# Side-chain substitutions in a minibinder against an AbiEii/AbiGii toxin family protein

The target was a *Tumebacillus* nucleotidyl transferase of the AbiEii/AbiGii toxin family, or possibly one domain of it: MLDGALLSIAKAFTNQEIIWGVGGSRLLLAHGIVHEARDLDLLIAESSVLHADRVLQTLGAGGVGVVKAPFCSRYFAQYRVQHADVDLIGGYRIAHEAGVYEQAFSAASLSGSILLDRTEIPLSALEDWYVTYQLYPAKAEKAAQIEAYFVKNGSRRPELLRRALQGELPERVRVRIQRLLVQLS

The starting design was a 64-residue minibinder: PLSERVFDGFKRFLEERVDEADDLEELEEIYDEAEELAERAAESNADAMEDLFDRIDERIEELQ

In silico complex, binder last:
Amino acid sequence: MLDGALLSIAKAFTNQEIIWGVGGSRLLLAHGIVHEARDLDLLIAESSVLHADRVLQTLGAGGVGVVKAPFCSRYFAQYRVQHADVDLIGGYRIAHEAGVYEQAFSAASLSGSILLDRTEIPLSALEDWYVTYQLYPAKAEKAAQIEAYFVKNGSRRPELLRRALQGELPERVRVRIQRLLVQLS
Amino acid sequence: PLSERVFDGFKRFLEERVDEADDLEELEEIYDEAEELAERAAESNADAMEDLFDRIDERIEELQ
């Protein structure tokens, strides 16, 4: 059910010069970190937002959504595609006790893919979600699960963790990322 | 045409990017996106679109 919607989206985005990647629980599922995903979280380059919305409108109902605290992303939209809830996030930003963390998304933010019925589905990076899940208390367990995954398997994109350290992070998150990088080196 | 809420969301999104743009190439890209928005805008949003294009032009002047 969820993957049917994802496949439709990926096919519709193919050859449209849309820079996007799967995040959230479906990304974690792709790495075996969780056993199920109930919705789709898609990261998108800001330059792709209007084009992606036009395409998604052909697949289901939706559009600009209400950004709920602590999120303050530059663009957030919600769609219903084949009975799946789909969040589209451009210009990711989240407020926390020490400021606002901003995470740019571009082709360089992609890390791997999965193959779904012969269609390549681009994945965002676990490293970026490891950072953002630490900024939202409800996701502390997912942050820990990603950390355990990195301890066991290593990090494919440690440069993304170093990039995050250049952003506005609370000290607790900064220290945690630095400790992980030392452990993985 | 886009509903007022959706139009306002896209307009604000583009305005933030205009204000934060660092060079003329980025502003040209945003201008093209604003033209795409204008294609979907209701007639009642014509003044808002004019204001957006004026804001882009002003930002271009600031960077020169």

The site on the target comprised a helical face running from E46 to Q57, strand residues including V64, Y75 and R93, and the loop residues G65 and R74. Every structure and every change in binding described here was predicted by computation, and none was measured.

## The first helix and its neighbours

The first mutant carried G to I at position 9 and E to D at position 16. Binder G9 had only grazed target V64, while E16 had lain against target R74 and formed salt bridges with R74 and R93. Computed binding went down. I9 and F10 both packed against V64, but D16 held no stable contact, and binder R5 lost its hydrogen bond to the V64 backbone. Aspartate, one carbon shorter than glutamate, probably could not reach the arginines, although either substitution may have contributed.

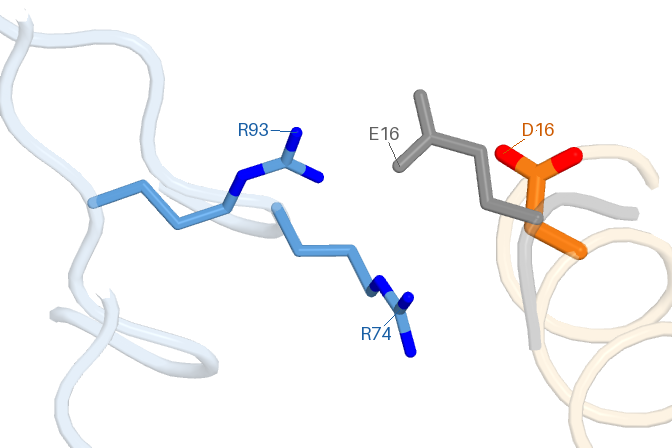
E to D at position 16 beside target R74 and R93, with the old side chain in gray, the new one in orange and target residues in blue. In every panel, a dashed line is a polar contact in that particular model; the text counts only contacts that most of the models share.

The second mutant changed F to Y at position 10, where the ring had rested on target V49, L50, D53 and Y75. Computed binding fell steeply, and the binder could no longer be placed reliably. Tyrosine adds only a hydroxyl, which suggests that this largely nonpolar patch lacked either room or a partner for it.

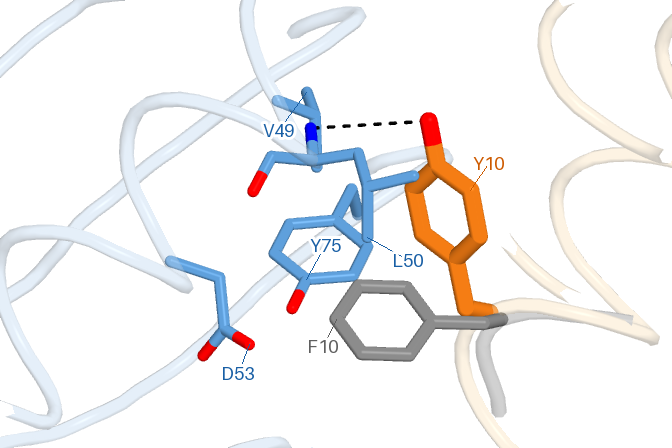
F to Y at position 10, with target V49, L50, D53 and Y75.

Next, G to L at position 9 was combined with E to M at position 33, in the second helix. Both original residues had made only glancing contacts, G9 with target V64 and E33 with target E46, S47 and L50. The result was a large drop in computed binding, with no dependable model of the complex. Added hydrophobic bulk may have crowded either spot.

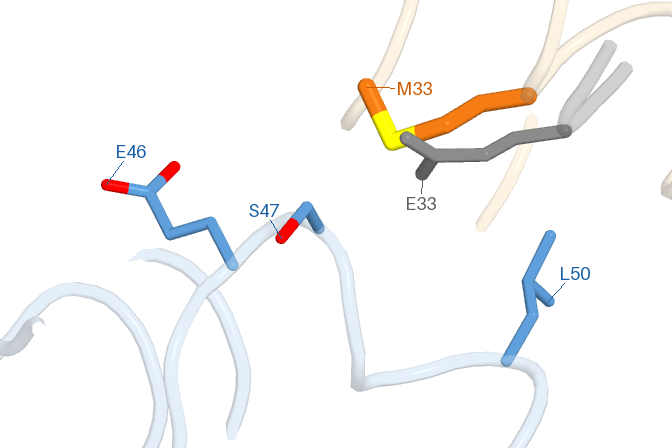
E to M at position 33, with target E46, S47 and L50.

Another mutant paired E to D at position 16 with E to W at position 20. Both glutamates had formed salt bridges with target R74, and E16 also with R93. Computed binding went far down, leaving the binder's position uncertain. Shortening one acid and replacing the other with a bulky neutral ring plausibly deprived the arginines of their partners.

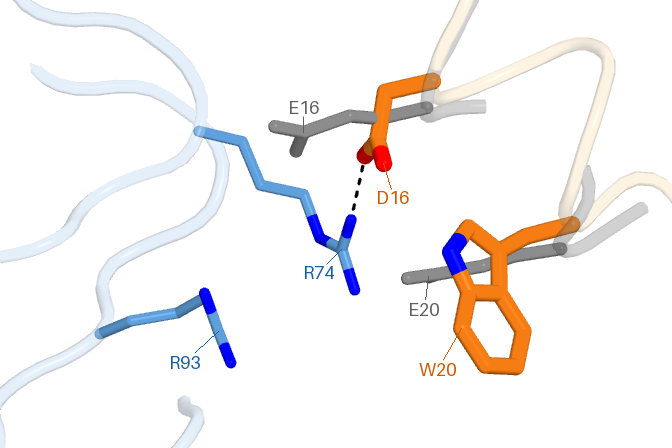
E to D at position 16 and E to W at position 20, with target R74 and R93.

## The surface around target L50

The substitution L to I at position 37 altered a second-helix residue that had just brushed target L50. It lowered computed binding. I37 and E33 now packed on L50, but binder R17 stopped packing on target R74, and target R54 lost its salt bridge with E39 and its packing with R40. Isoleucine branches close to the backbone and may have shifted the helices, gaining local contact at the expense of contacts farther away.

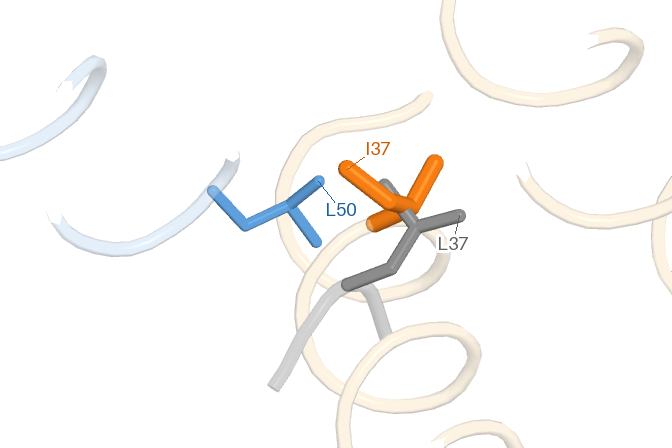
L to I at position 37, with target L50.

E to T at position 33 replaced the glutamate that skimmed target E46, S47 and L50. Computed binding stayed about level, and the starting design was retained. T33 packed on L50, while binder E20 came near the like-charged target E102. These effects may have cancelled; in any case, position 33 did not seem to need a negative charge.

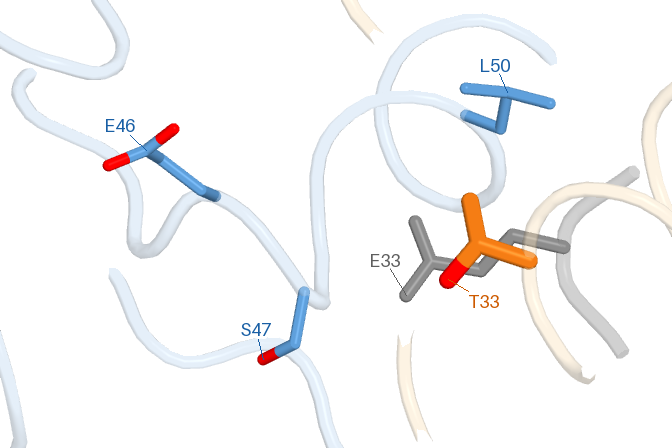
E to T at position 33, with target E46, S47 and L50.

The following mutant contained F to L at position 13 and E to D at position 33. F13 had spread across target E46, V49, L50, R74 and Y75, whereas E33 had only its light contacts. Computed binding dropped sharply, and no trustworthy arrangement emerged. Leucine may have been unable to cover the ring's broad footprint, though an aspartate near target E46 could also have been responsible.

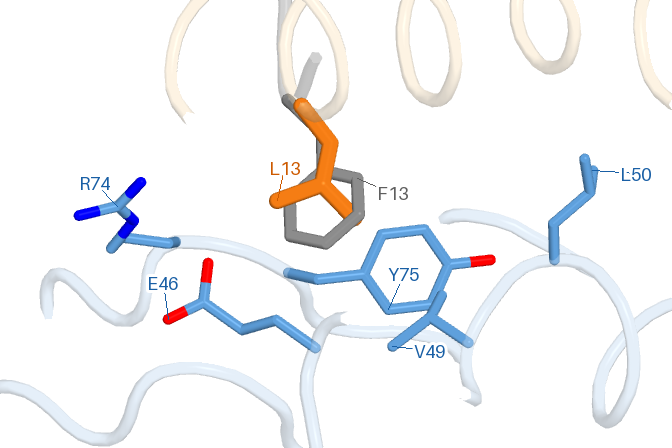
F to L at position 13, with target E46, V49, L50, R74 and Y75.

F to L at position 10 was then tried with R to E at position 40. F10 had covered target V49, L50, D53 and Y75, and R40 had formed a salt bridge with D53 while lying against the like-charged R54. For this pair, computed binding went down. L10 kept only L50 and Y75. E40 packed on R54 and formed a salt bridge with it, but the bridge to D53 was gone, as was that between binder E39 and R54. The new acid may simply have displaced its neighbour, although the smaller residue at position 10 could not be excluded as a cause.

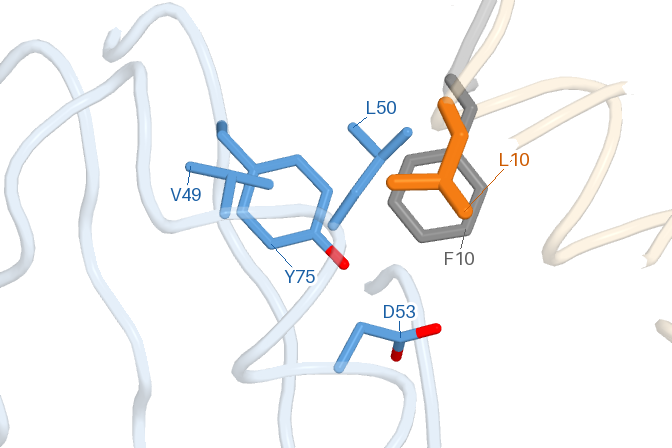
F to L at position 10, with target V49, L50, D53 and Y75.

## The second helix

One mutant joined E to K at position 33 with E to Q at position 36. E33 had sat loosely by target E46, S47 and L50, and E36 had formed a salt bridge with target R54. A steep decline in computed binding followed, with no reliable placement. Glutamine lacks the charge for that bridge, and lysine reversed the charge at position 33, so either could have mattered.

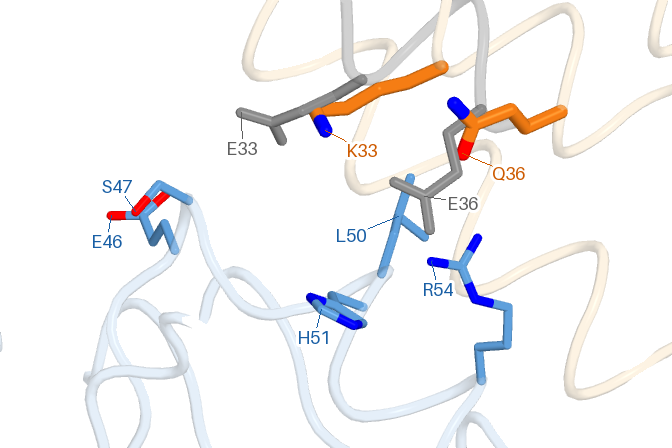
E to Q at position 36 and E to K at position 33, with target E46, S47, L50, H51 and R54.

I to L at position 30 changed a residue with no lasting target contact. Computed binding went up, and this mutant became the best design so far, passing L30 to every later mutant. L30 made no lasting contact either, so the interface did not explain the gain. Leucine generally suits helices better than isoleucine and may have steadied the binder's fold.

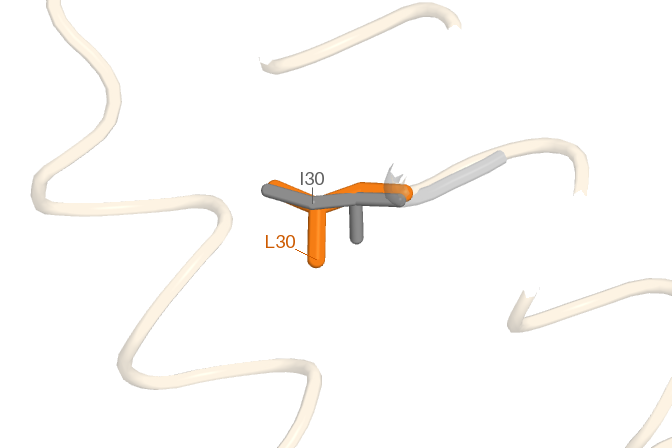
I to L at position 30, with no target residue near enough to be drawn.

On this background, E to K at position 33 was made alone, again removing the faint contacts of glutamate with target E46, S47 and L50. Computed binding fell far below that of the best design so far, and the complex was poorly defined. Lysine was therefore sufficient for a large loss, despite the nearby acidic E46. Its length may have crowded the site, or its charge may have disturbed the binder itself.

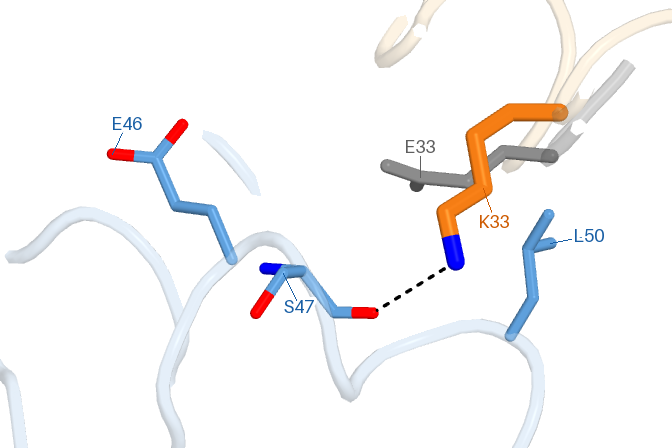
E to K at position 33, with target E46, S47 and L50.

## The edges and centre of the interface

R to K at position 5 replaced an arginine that had hydrogen-bonded to the backbone of target V64. Computed binding was essentially unchanged, and the substitution was not kept. K5 made only slight contact with V64, suggesting that this peripheral hydrogen bond contributed little.

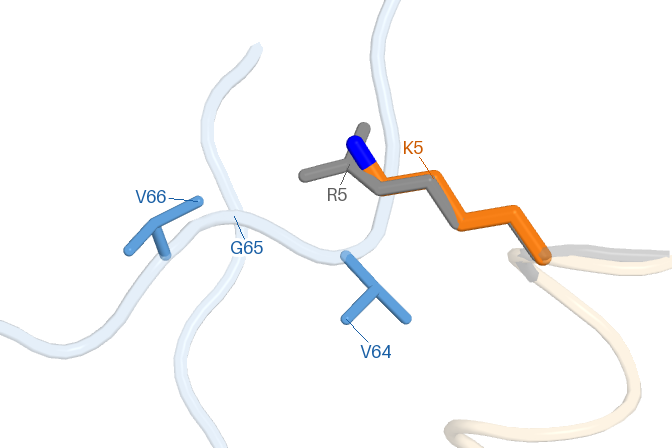
R to K at position 5, with target V64, G65 and V66.

F to Y at position 13 came together with E to Q at position 16. F13 had lain across target E46, V49, L50, R74 and Y75, and E16 had paired with R74 and R93. Computed binding went down heavily, and the binder's location was unresolved. A poorly accommodated hydroxyl, the loss of a negative charge, or both could have been the reason.

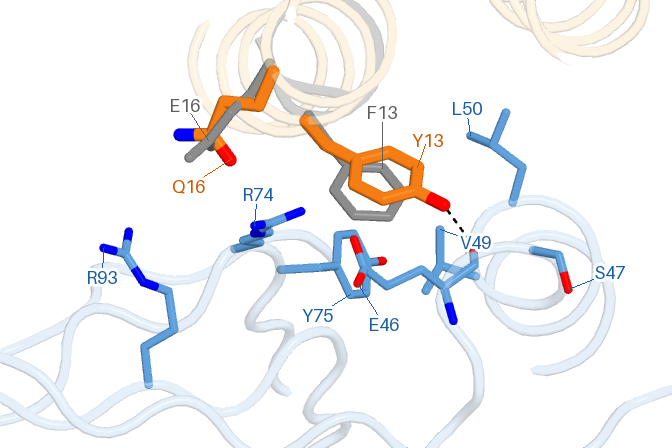
F to Y at position 13 and E to Q at position 16, with target E46, S47, V49, L50, R74, Y75 and R93.

With E to H at position 33, a ring replaced the glutamate at the fringe of target E46, S47 and L50. The fall in computed binding was large, and no convincing complex was obtained. Since histidine is mostly neutral, positive charge was unlikely to be the whole problem here. Limited space would fit the tolerance of threonine and the losses with lysine, histidine and methionine. Methionine, however, was tested only alongside another substitution, as was the small aspartate, whose result crowding would not explain.

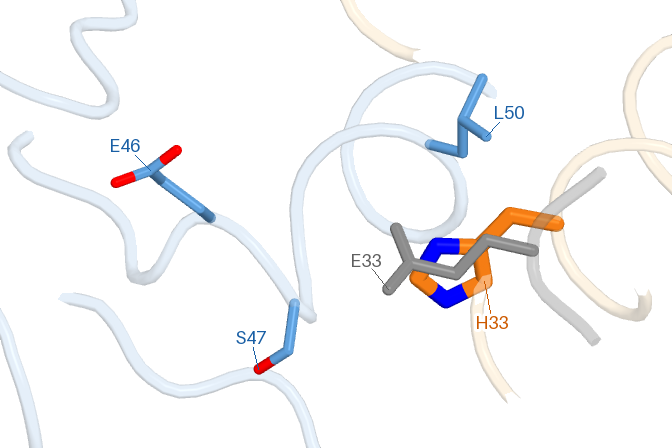
E to H at position 33, with target E46, S47 and L50.

R to E at position 17 reversed the charge of a residue that, in the best design so far, packed on target E46 and R74 and formed a salt bridge with E46. Computed binding plunged, and the mutant could not be positioned with any certainty. Repulsion from E46 had probably replaced attraction.

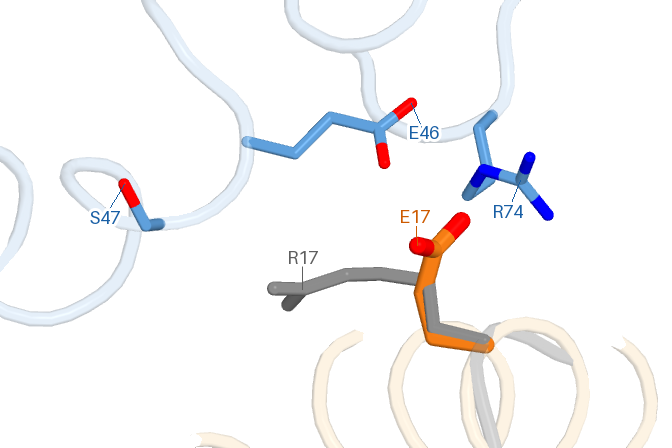
R to E at position 17, with the mutant laid onto the earlier design's pose beside target E46, S47 and R74.

F to L at position 10 was also combined with E to P at position 43. F10 had packed on target V49, L50, D53 and Y75, while E43, in a binder loop, had no persistent target contact. Computed binding rose, and both substitutions were kept. L10 packed on just L50 and Y75, and P43 remained clear of the target, so these contacts did not account for the gain. Proline may have stiffened the loop, but neither substitution was tested alone. Leucine was evidently acceptable at position 10, which hinted that E40 had contributed to the earlier loss.

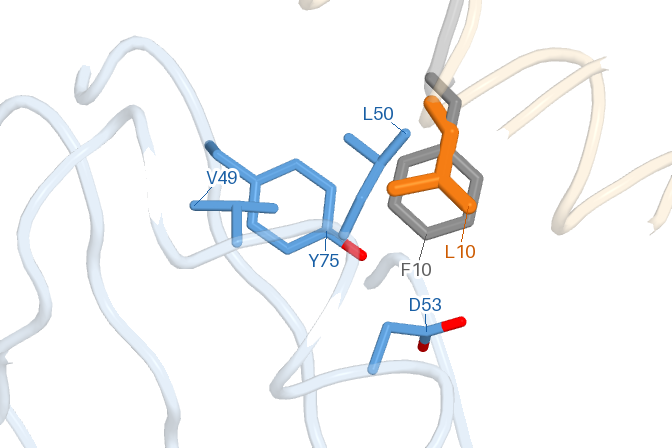
F to L at position 10, with target V49, L50, D53 and Y75.

## Requirements of the site

The best design overall carried L10, L30 and P43: PLSERVFDGLKRFLEERVDEADDLEELEELYDEAEELAERAAPSNADAMEDLFDRIDERIEELQ

Its computed binding was far above that of the starting design, and its interface was predicted with confidence. In this model, binder L14 and E36 also packed on target L50, and E36 lay against target H51 and hydrogen-bonded to it.

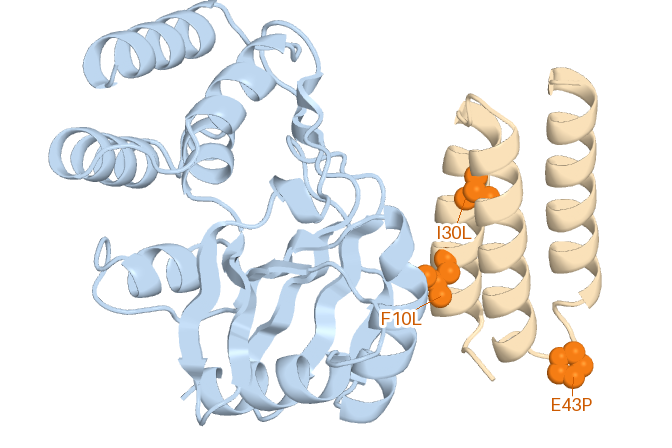
The whole final complex, with the target in pale blue, the binder in pale orange and side chains that differ from the start as orange spheres.

The predictions favored a nonpolar centre over target V49, L50 and Y75, supplied by binder F13, L14 and either leucine or phenylalanine at position 10. Around it they favored complementary charges: full-length glutamates at positions 16 and 20 for target R74 and, from E16, R93; R17 for target E46; E36 and E39 for target R54; and R40 for target D53. Of these charges, only that of R17 was tested by a single substitution. Position 5 accepted arginine or lysine, and position 33 glutamate or threonine. Away from the target, the predictions favored L30 and, in combination with L10, P43.

They disfavored tyrosine at position 10, glutamate at 17, lysine or histidine at 33, and isoleucine at 37. On the weaker evidence of paired substitutions, they also argued against enlarging G9, replacing F13, or shortening or neutralizing the acids facing the target's arginines.